User: A glycine in a helix of the flagellar protein FliS, from Sphingorhabdus, offers a spot with no side chain in the way, and my nanobody is modelled against it.

The target sequence is: MLNPNYSRASAHYRTLALSSQIESADPHHLVALLYDELLLCINILTVQASKCDSLLLDPQAHRARSIIVALRAGLNFESGELAETLAGLYAALASELEDRLANPDPLRFAELRAGIESLAAAWKAIAER

The starting binder is: QVQLVESGGGMVQPGGSLRLSCAASGFNLFSSRISWVRRAPGKGPEWVSTIDLGSGTTDYADSVKGRFTISRDNAKNTLYLQMNSLKPEDTALYYCAKAPLFRPGEYEYWGQGTQVTVSS

Predicted starting complex, target first:
Amino acid sequence: MLNPNYSRASAHYRTLALSSQIESADPHHLVALLYDELLLCINILTVQASKCDSLLLDPQAHRARSIIVALRAGLNFESGELAETLAGLYAALASELEDRLANPDPLRFAELRAGIESLAAAWKAIAER
Amino acid sequence: QVQLVESGGGMVQPGGSLRLSCAASGFNLFSSRISWVRRAPGKGPEWVSTIDLGSGTTDYADSVKGRFTISRDNAKNTLYLQMNSLKPEDTALYYCAKAPLFRPGEYEYWGQGTQVTVSS
């Protein structure tokens, strides 16, 4: 019997139009793909931040929000202290993204990107254990 | 409750070495970004070094690069600062501090500090 949470997470990944690797990926690889896609969104938003008074309605903002939803949905595959830590980090990420979308500044988006890169690296280290 | 307790400070001659410790409780160092910050007499806080979550990428202020080494022991949940080739200018109260991942430079928790004095 397929895990319902896997099916829901996979649907989020397909909705986000990720690469053909979705069909072969385990949950840890899918999370890594989501971090990569989130970083691409943040890069585009960073460029746009110097040009716009608000990015709240930007298509890349919508995509970034959907990726964070998918990451949070994936926490049902984790347990214990890791799940609690990630839930807090994803809540902070969502909040900081909305703040930066409402008040765009390339420097503040760069700070957000650096945090996401650190989170992605930590995820890779945890997955290899 | 988040707590950070520094120790290992003391008096040392110029050119000497000292190792500071920071025992963390209420959170895991592995999943946190932690910094050493120092406050010299009559001066504001000065960032010294940071160790990032997970793989532990490190960064240092130019004034200490090559002399100081930040590290952690995840099993003991303890952060370290190895200080070599100490100078009188390194005299300060040393704190470990936890910053939010997405707001660098905005420390949310601090220890009480441990005094380092470098004098002949």

How do they meet?

Reply: All structures and binding effects here come from computational prediction, not laboratory measurement. Numbering is sequential along each chain, not by an antibody scheme.

In the binder's CDR3, Leu101 and Phe102 cover that glycine, target Gly115, while Arg103 forms a salt bridge with target Glu96. CDR2 lies near target Ser118 and Ala122, and CDR1 reaches target Glu81, Ser118 and Ile126. Each variant changes the parent, meaning the best binder so far.

User: What is the expected affinity change for Phe102 to Pro?

Reply: A large predicted decrease. Phe102 lies against target Ala92, Leu93, Glu96, Leu112, Gly115 and Ile116, and its backbone hydrogen-bonds to target Arg100. The variant cannot be placed reliably, but proline probably leaves this largely hydrophobic patch unfilled and constrains the loop.

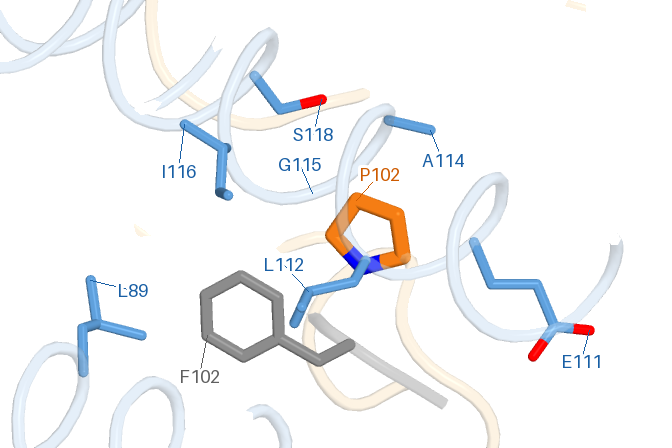
Phe102 to Pro on the parent's pose, with the old side chain gray, the new one orange, and target residues including Leu112 and Gly115 blue. Each close-up shows one of several predicted models, with close polar atoms joined by dashes; only those that persist from model to model count as bonds in the text.

User: Does Asn28 to Leu with Phe30 to Ser make a weaker or stronger partner?

Reply: Weaker, by prediction. In the parent's CDR1, Asn28 hydrogen-bonds to target Glu81 and Phe30 rests on target Ile126. No dependable pose emerges, and either change could be responsible.

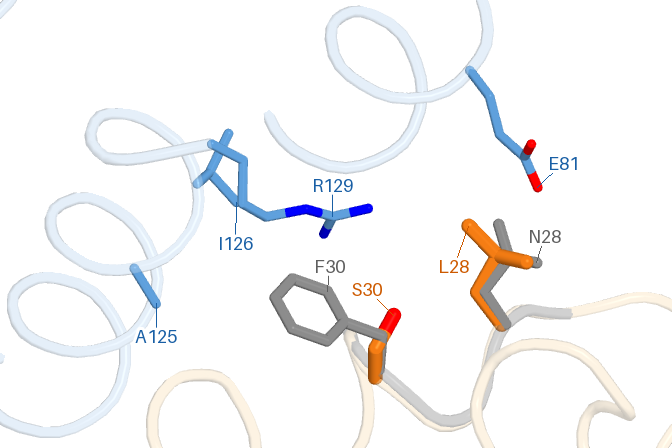
Asn28 to Leu and Phe30 to Ser on the parent's pose, near target Glu81 and Ile126.

User: Following Asn28 to Pro and Phe30 to Ser, how does binding compare?

Reply: It is predicted to be worse than the parent's. The new contacts are uncertain. Both Ser30 variants give up a hydrophobic partner for target Ile126, a plausible cause that neither isolates.

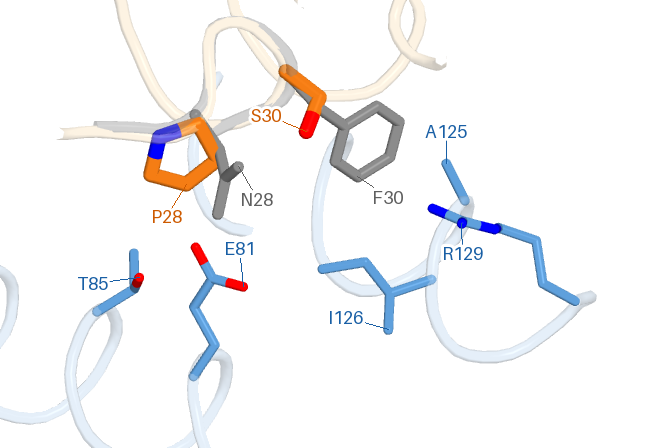
Asn28 to Pro and Phe30 to Ser on the parent's pose, near target Glu81 and Ile126.

User: How does Asn28 to Tyr with Ser55 to Leu affect recognition?

Reply: Predicted recognition suffers greatly. Asn28 meets target Glu81, while Ser55 in CDR2 grazes target Ala121 and Ala125. Either larger side chain might crowd the interface, though the pose is too uncertain to tell.

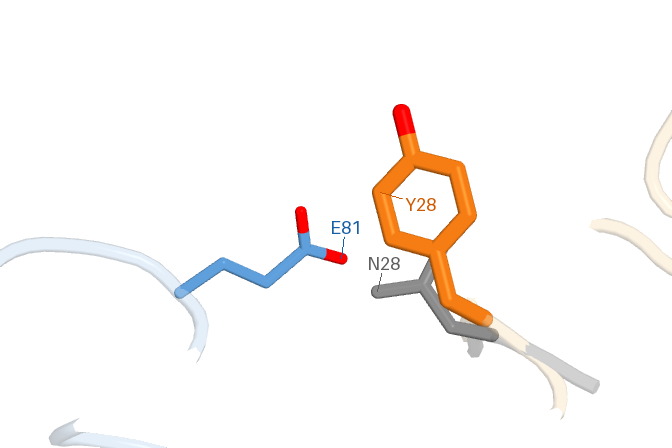
Asn28 to Tyr on the parent's pose, near target Glu81.

User: I only have budget for variants that improve binding. Does Arg33 to Thr qualify?

Reply: It doesn't; predicted binding drops sharply. Arg33 in CDR1 hydrogen-bonds to target Ser118. The variant's placement is unresolved, but threonine is probably too short to reach that far.

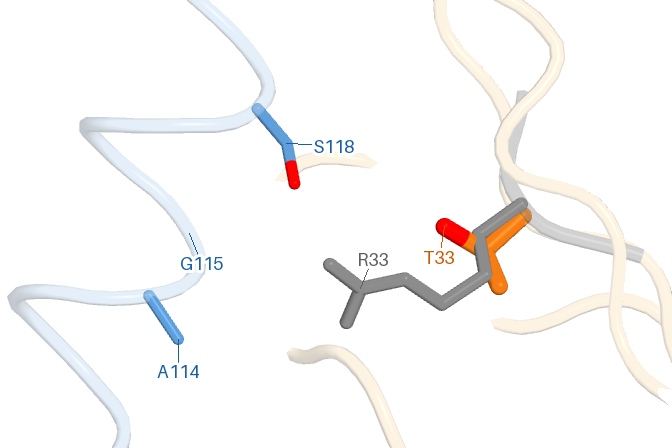
Arg33 to Thr on the parent's pose, near target Ser118.

User: Is Phe102 to Ile an upgrade or a downgrade?

Reply: A large predicted downgrade, with no trustworthy pose. Isoleucine is still hydrophobic, so the patch around target Leu93 and Gly115 seems to need the ring's size and flat shape too.

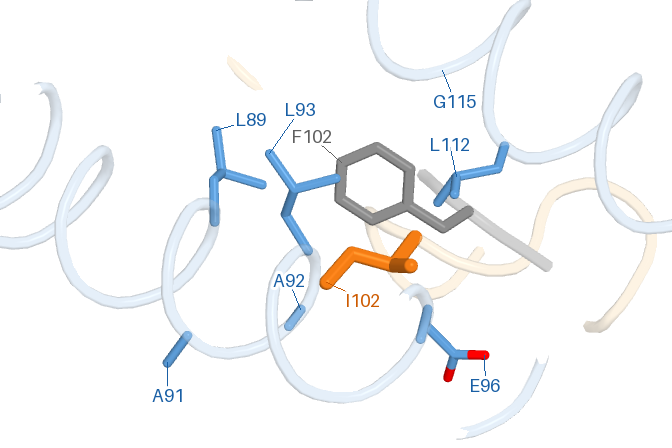
Phe102 to Ile on the parent's pose, near target Leu93, Leu112 and Gly115.

User: What affinity change is expected from Arg33 to His with Gly54 to Ala?

Reply: A decrease is expected. Histidine may fall short of target Ser118, and alanine adds a methyl where Gly54 in CDR2 skims target Ala122. The new contacts are unclear, and the two effects cannot be separated.

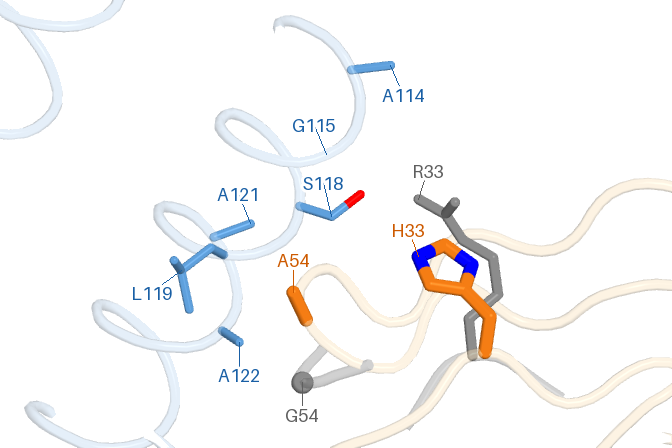
Arg33 to His and Gly54 to Ala on the parent's pose, near target Ser118 and Ala122.

User: Is the variant with Phe30 to Tyr and Arg33 to Asn weaker or stronger?

Reply: Much weaker, the prediction suggests. Tyrosine adds a hydroxyl to the ring beside target Ile126, and asparagine lacks arginine's reach toward target Ser118. Without a settled pose, both remain possible causes.

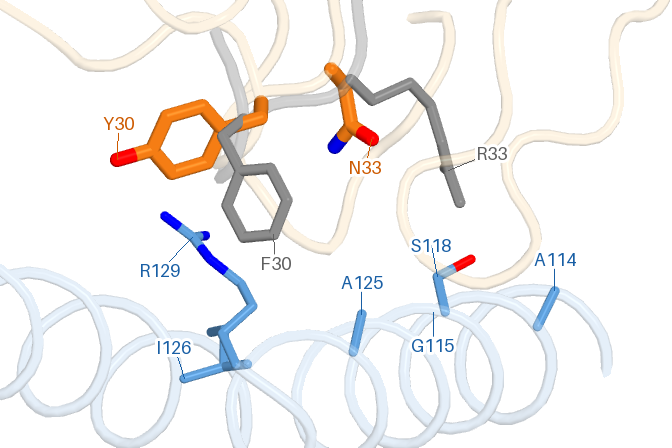
Phe30 to Tyr and Arg33 to Asn on the parent's pose, near target Ser118 and Ile126.

User: After Phe30 to His and Arg33 to Val, how does the binder compare?

Reply: Modelled binding is worse than the parent's. Histidine is a more polar partner for target Ile126, and valine's side chain cannot hydrogen-bond to target Ser118. Either may matter, but the geometry is uncertain.

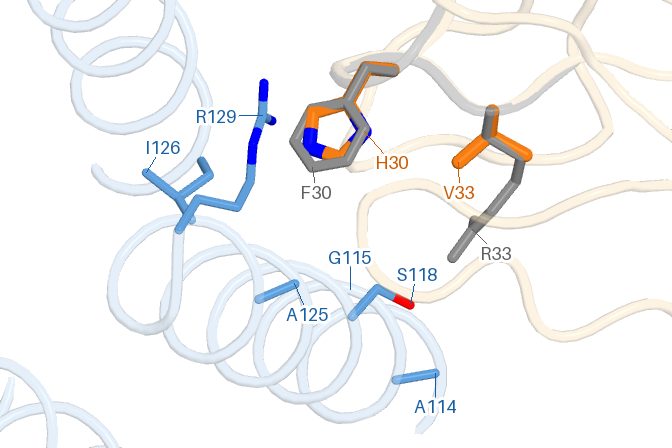
Phe30 to His and Arg33 to Val on the parent's pose, near target Ser118 and Ile126.

User: Help me understand what Ser31 to Leu with Ser55 to Pro does to recognition.

Reply: Predicted recognition improves greatly, and this becomes the parent. Ser31 in CDR1 only brushes target Thr85, whereas leucine nestles against target Leu82, Thr85, Leu86 and Ile126. Pro55 turns a glancing touch on target Ala121 and Ala125 into packing. Binder Asn28 also gains packing and a backbone hydrogen bond with target Thr85, and binder Phe30 reaches target Ala125. Nonpolar side chains probably cover these helix faces better than serines, though neither change can be credited alone.

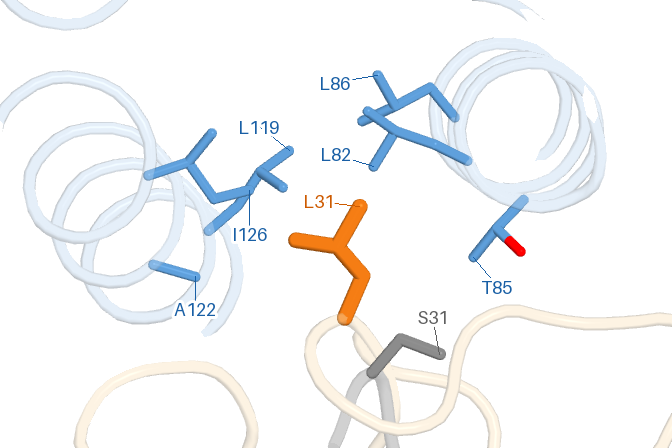
Ser31 to Leu, near target Leu82, Thr85, Leu86 and Ile126.

User: Does Asn28 to Leu with Phe30 to Trp qualify for my budget?

Reply: It qualifies; predicted binding goes up, and both changes carry forward. Leu28 keeps the backbone bond to target Thr85, while its packing shifts from target Leu82 and Thr85 to Glu81 and Leu82. Trp30 stays on target Ile126, trades Ala125 for Arg129, and hydrogen-bonds to the target's Ala122 backbone, which phenylalanine's ring cannot do. Binder Phe102 gains target Leu89, while binder Leu31 loses target Leu82 and Ile126. The gains apparently outweigh the losses.

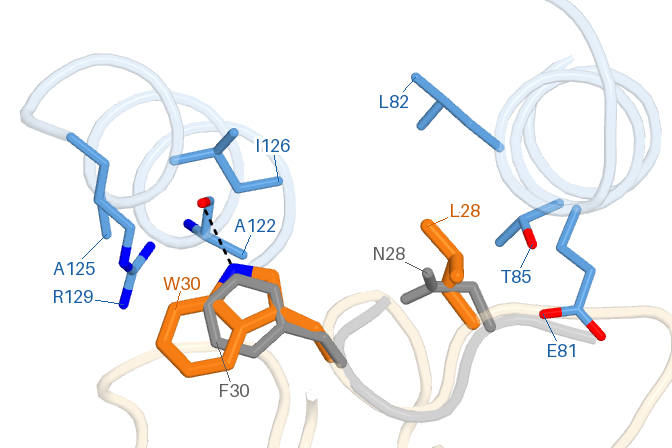
Asn28 to Leu and Phe30 to Trp, near target Leu82, Ala122 and Ile126.

User: Is Leu31 to Gly with Arg33 to Thr an upgrade or a downgrade?

Reply: A large computed downgrade. In this parent, Leu31 leans on target Thr85 and Arg33 only grazes target Ser118. No reliable pose results. Glycine removes the packing side chain, but Thr33 is unfavorable alone in the starting binder, so both may contribute.

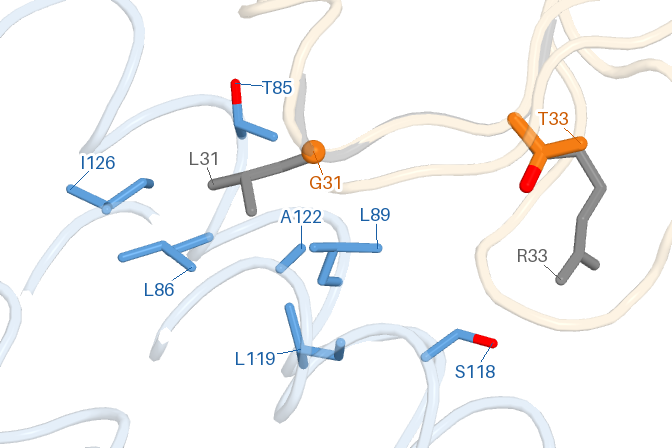
Leu31 to Gly and Arg33 to Thr on the parent's pose, near target Thr85 and Ser118.

User: What is the expected affinity change for Pro100 to Lys?

Reply: A predicted increase, making this the parent. Neither residue at this CDR3 position touches the target consistently, so the effect looks indirect, perhaps through a freer loop. Binder Arg33 regains its hydrogen bond to target Ser118. Binder Arg103 adds a salt bridge to target Asp99, although it also nears the like-charged target Arg108, and binder Phe102 loses target Leu89.

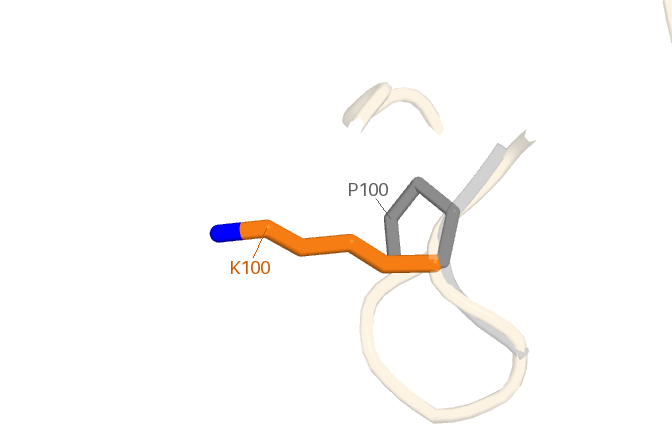
Pro100 to Lys, with no target residue close enough to draw.

User: Does Leu31 to Ile with Leu53 to Ser give a weaker or stronger partner?

Reply: A much weaker one, as modelled. Leu31 contacts target Thr85, Leu86 and Ala122; isoleucine, branched nearer the backbone, contacts Thr85 and Leu89. Leu53 in CDR2 covers target Ser118, Leu119 and Ala122, while serine merely skims the first two. The hydrogen bonds from binder Trp30 and Arg33 also disappear, as does Pro55's packing on target Ala125, suggesting wider loosening.

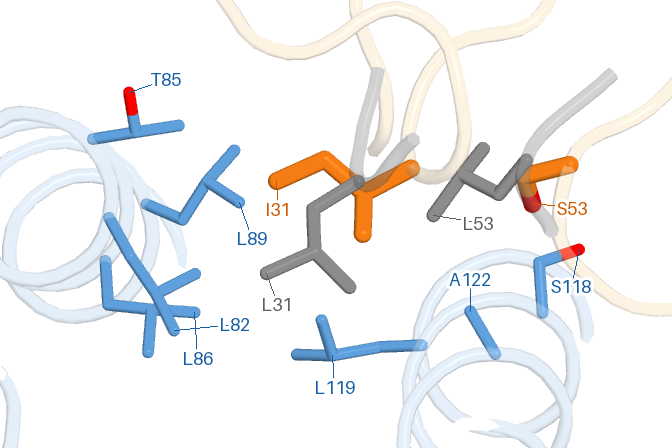
Leu31 to Ile and Leu53 to Ser, near target Thr85, Leu89 and Leu119.

User: Following Phe102 to Met, how does binding compare?

Reply: It is predicted to be far worse. Methionine keeps target Leu93, Glu96, Leu112 and the backbone bond to Arg100, but misses Ala92, Gly115 and Ile116. A flexible chain apparently cannot match the ring's breadth. Binder Trp30, Pro55 and Leu101 also lose their respective contacts with target Ala122, Ala125 and Leu89.

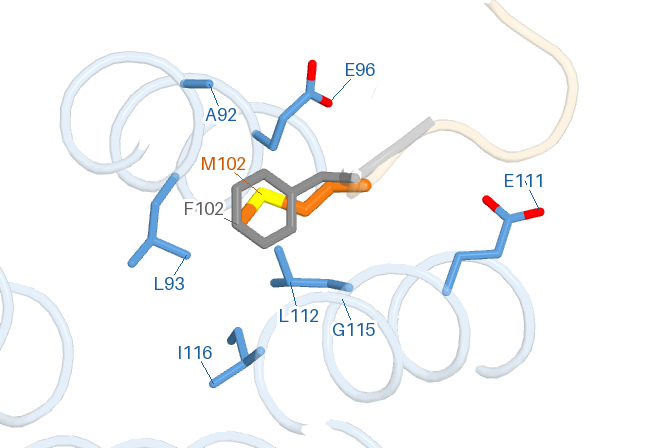
Phe102 to Met, near target Leu93, Glu96 and Gly115.

User: I wonder how Asp52 to Arg affects recognition.

Reply: Predicted recognition suffers badly. Asp52 in CDR2 lightly touches target Ser118, arginine finds no lasting partner, and binder Trp30 loses its bond to target Ala122. These contacts hardly explain so large a drop; bulk or reversed charge may disturb the loops.

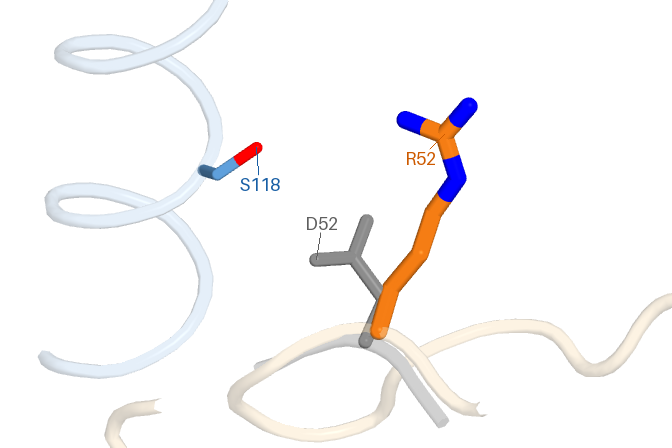
Asp52 to Arg, near target Ser118.

User: Does Trp30 to Ile with Ile34 to Met earn a place in my budget?

Reply: It doesn't; predicted binding is about flat, so the parent stays. Ile30 keeps the packing on target Ile126 without the bond to Ala122, hinting that this bond is dispensable. Neither residue at binder position 34 holds a target contact, and binder Leu53 loses target Leu119.

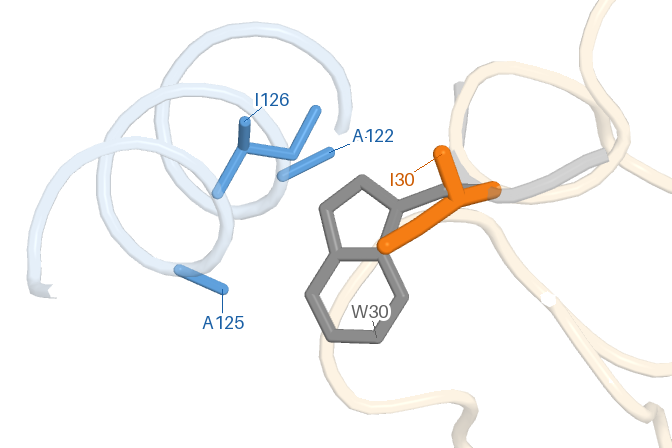
Trp30 to Ile, near target Ala122, Ala125 and Ile126.

User: Which design is best overall?

Reply: The one carrying Asn28 to Leu, Phe30 to Trp, Ser31 to Leu, Ser55 to Pro and Pro100 to Lys. It is predicted to bind far better than the start, with a confidently modelled interface.

Its sequence is: QVQLVESGGGMVQPGGSLRLSCAASGFLLWLSRISWVRRAPGKGPEWVSTIDLGPGTTDYADSVKGRFTISRDNAKNTLYLQMNSLKPEDTALYYCAKAKLFRPGEYEYWGQGTQVTVSS

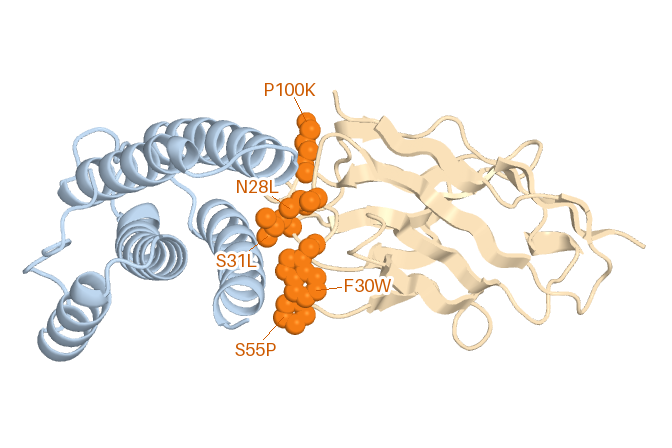
The final complex, with the target pale blue, the binder pale orange, and side chains that differ from the start as orange spheres.

User: What does this target want from a binder?

Reply: The predictions favor broad nonpolar coverage of its helices. The clearest preference is binder Phe102's flat ring over target Leu93, Leu112, Gly115 and Ile116. Paired changes support binder Leu31 on target Thr85 and Leu86, Leu53 on target Leu119 and Ala122, Pro55 on target Ala125, Leu28 on target Leu82, and a sizeable hydrophobic residue at 30 on target Ile126.

Around that core, they favor binder Arg33 reaching target Ser118, and Lys100 over proline, with binder Arg103 pairing with target Glu96 and Asp99. They disfavor proline or aliphatic substitutes at binder position 102, shorter side chains at 33, arginine at 52, and combinations that shrink 30, 31 or 53 to serine or glycine.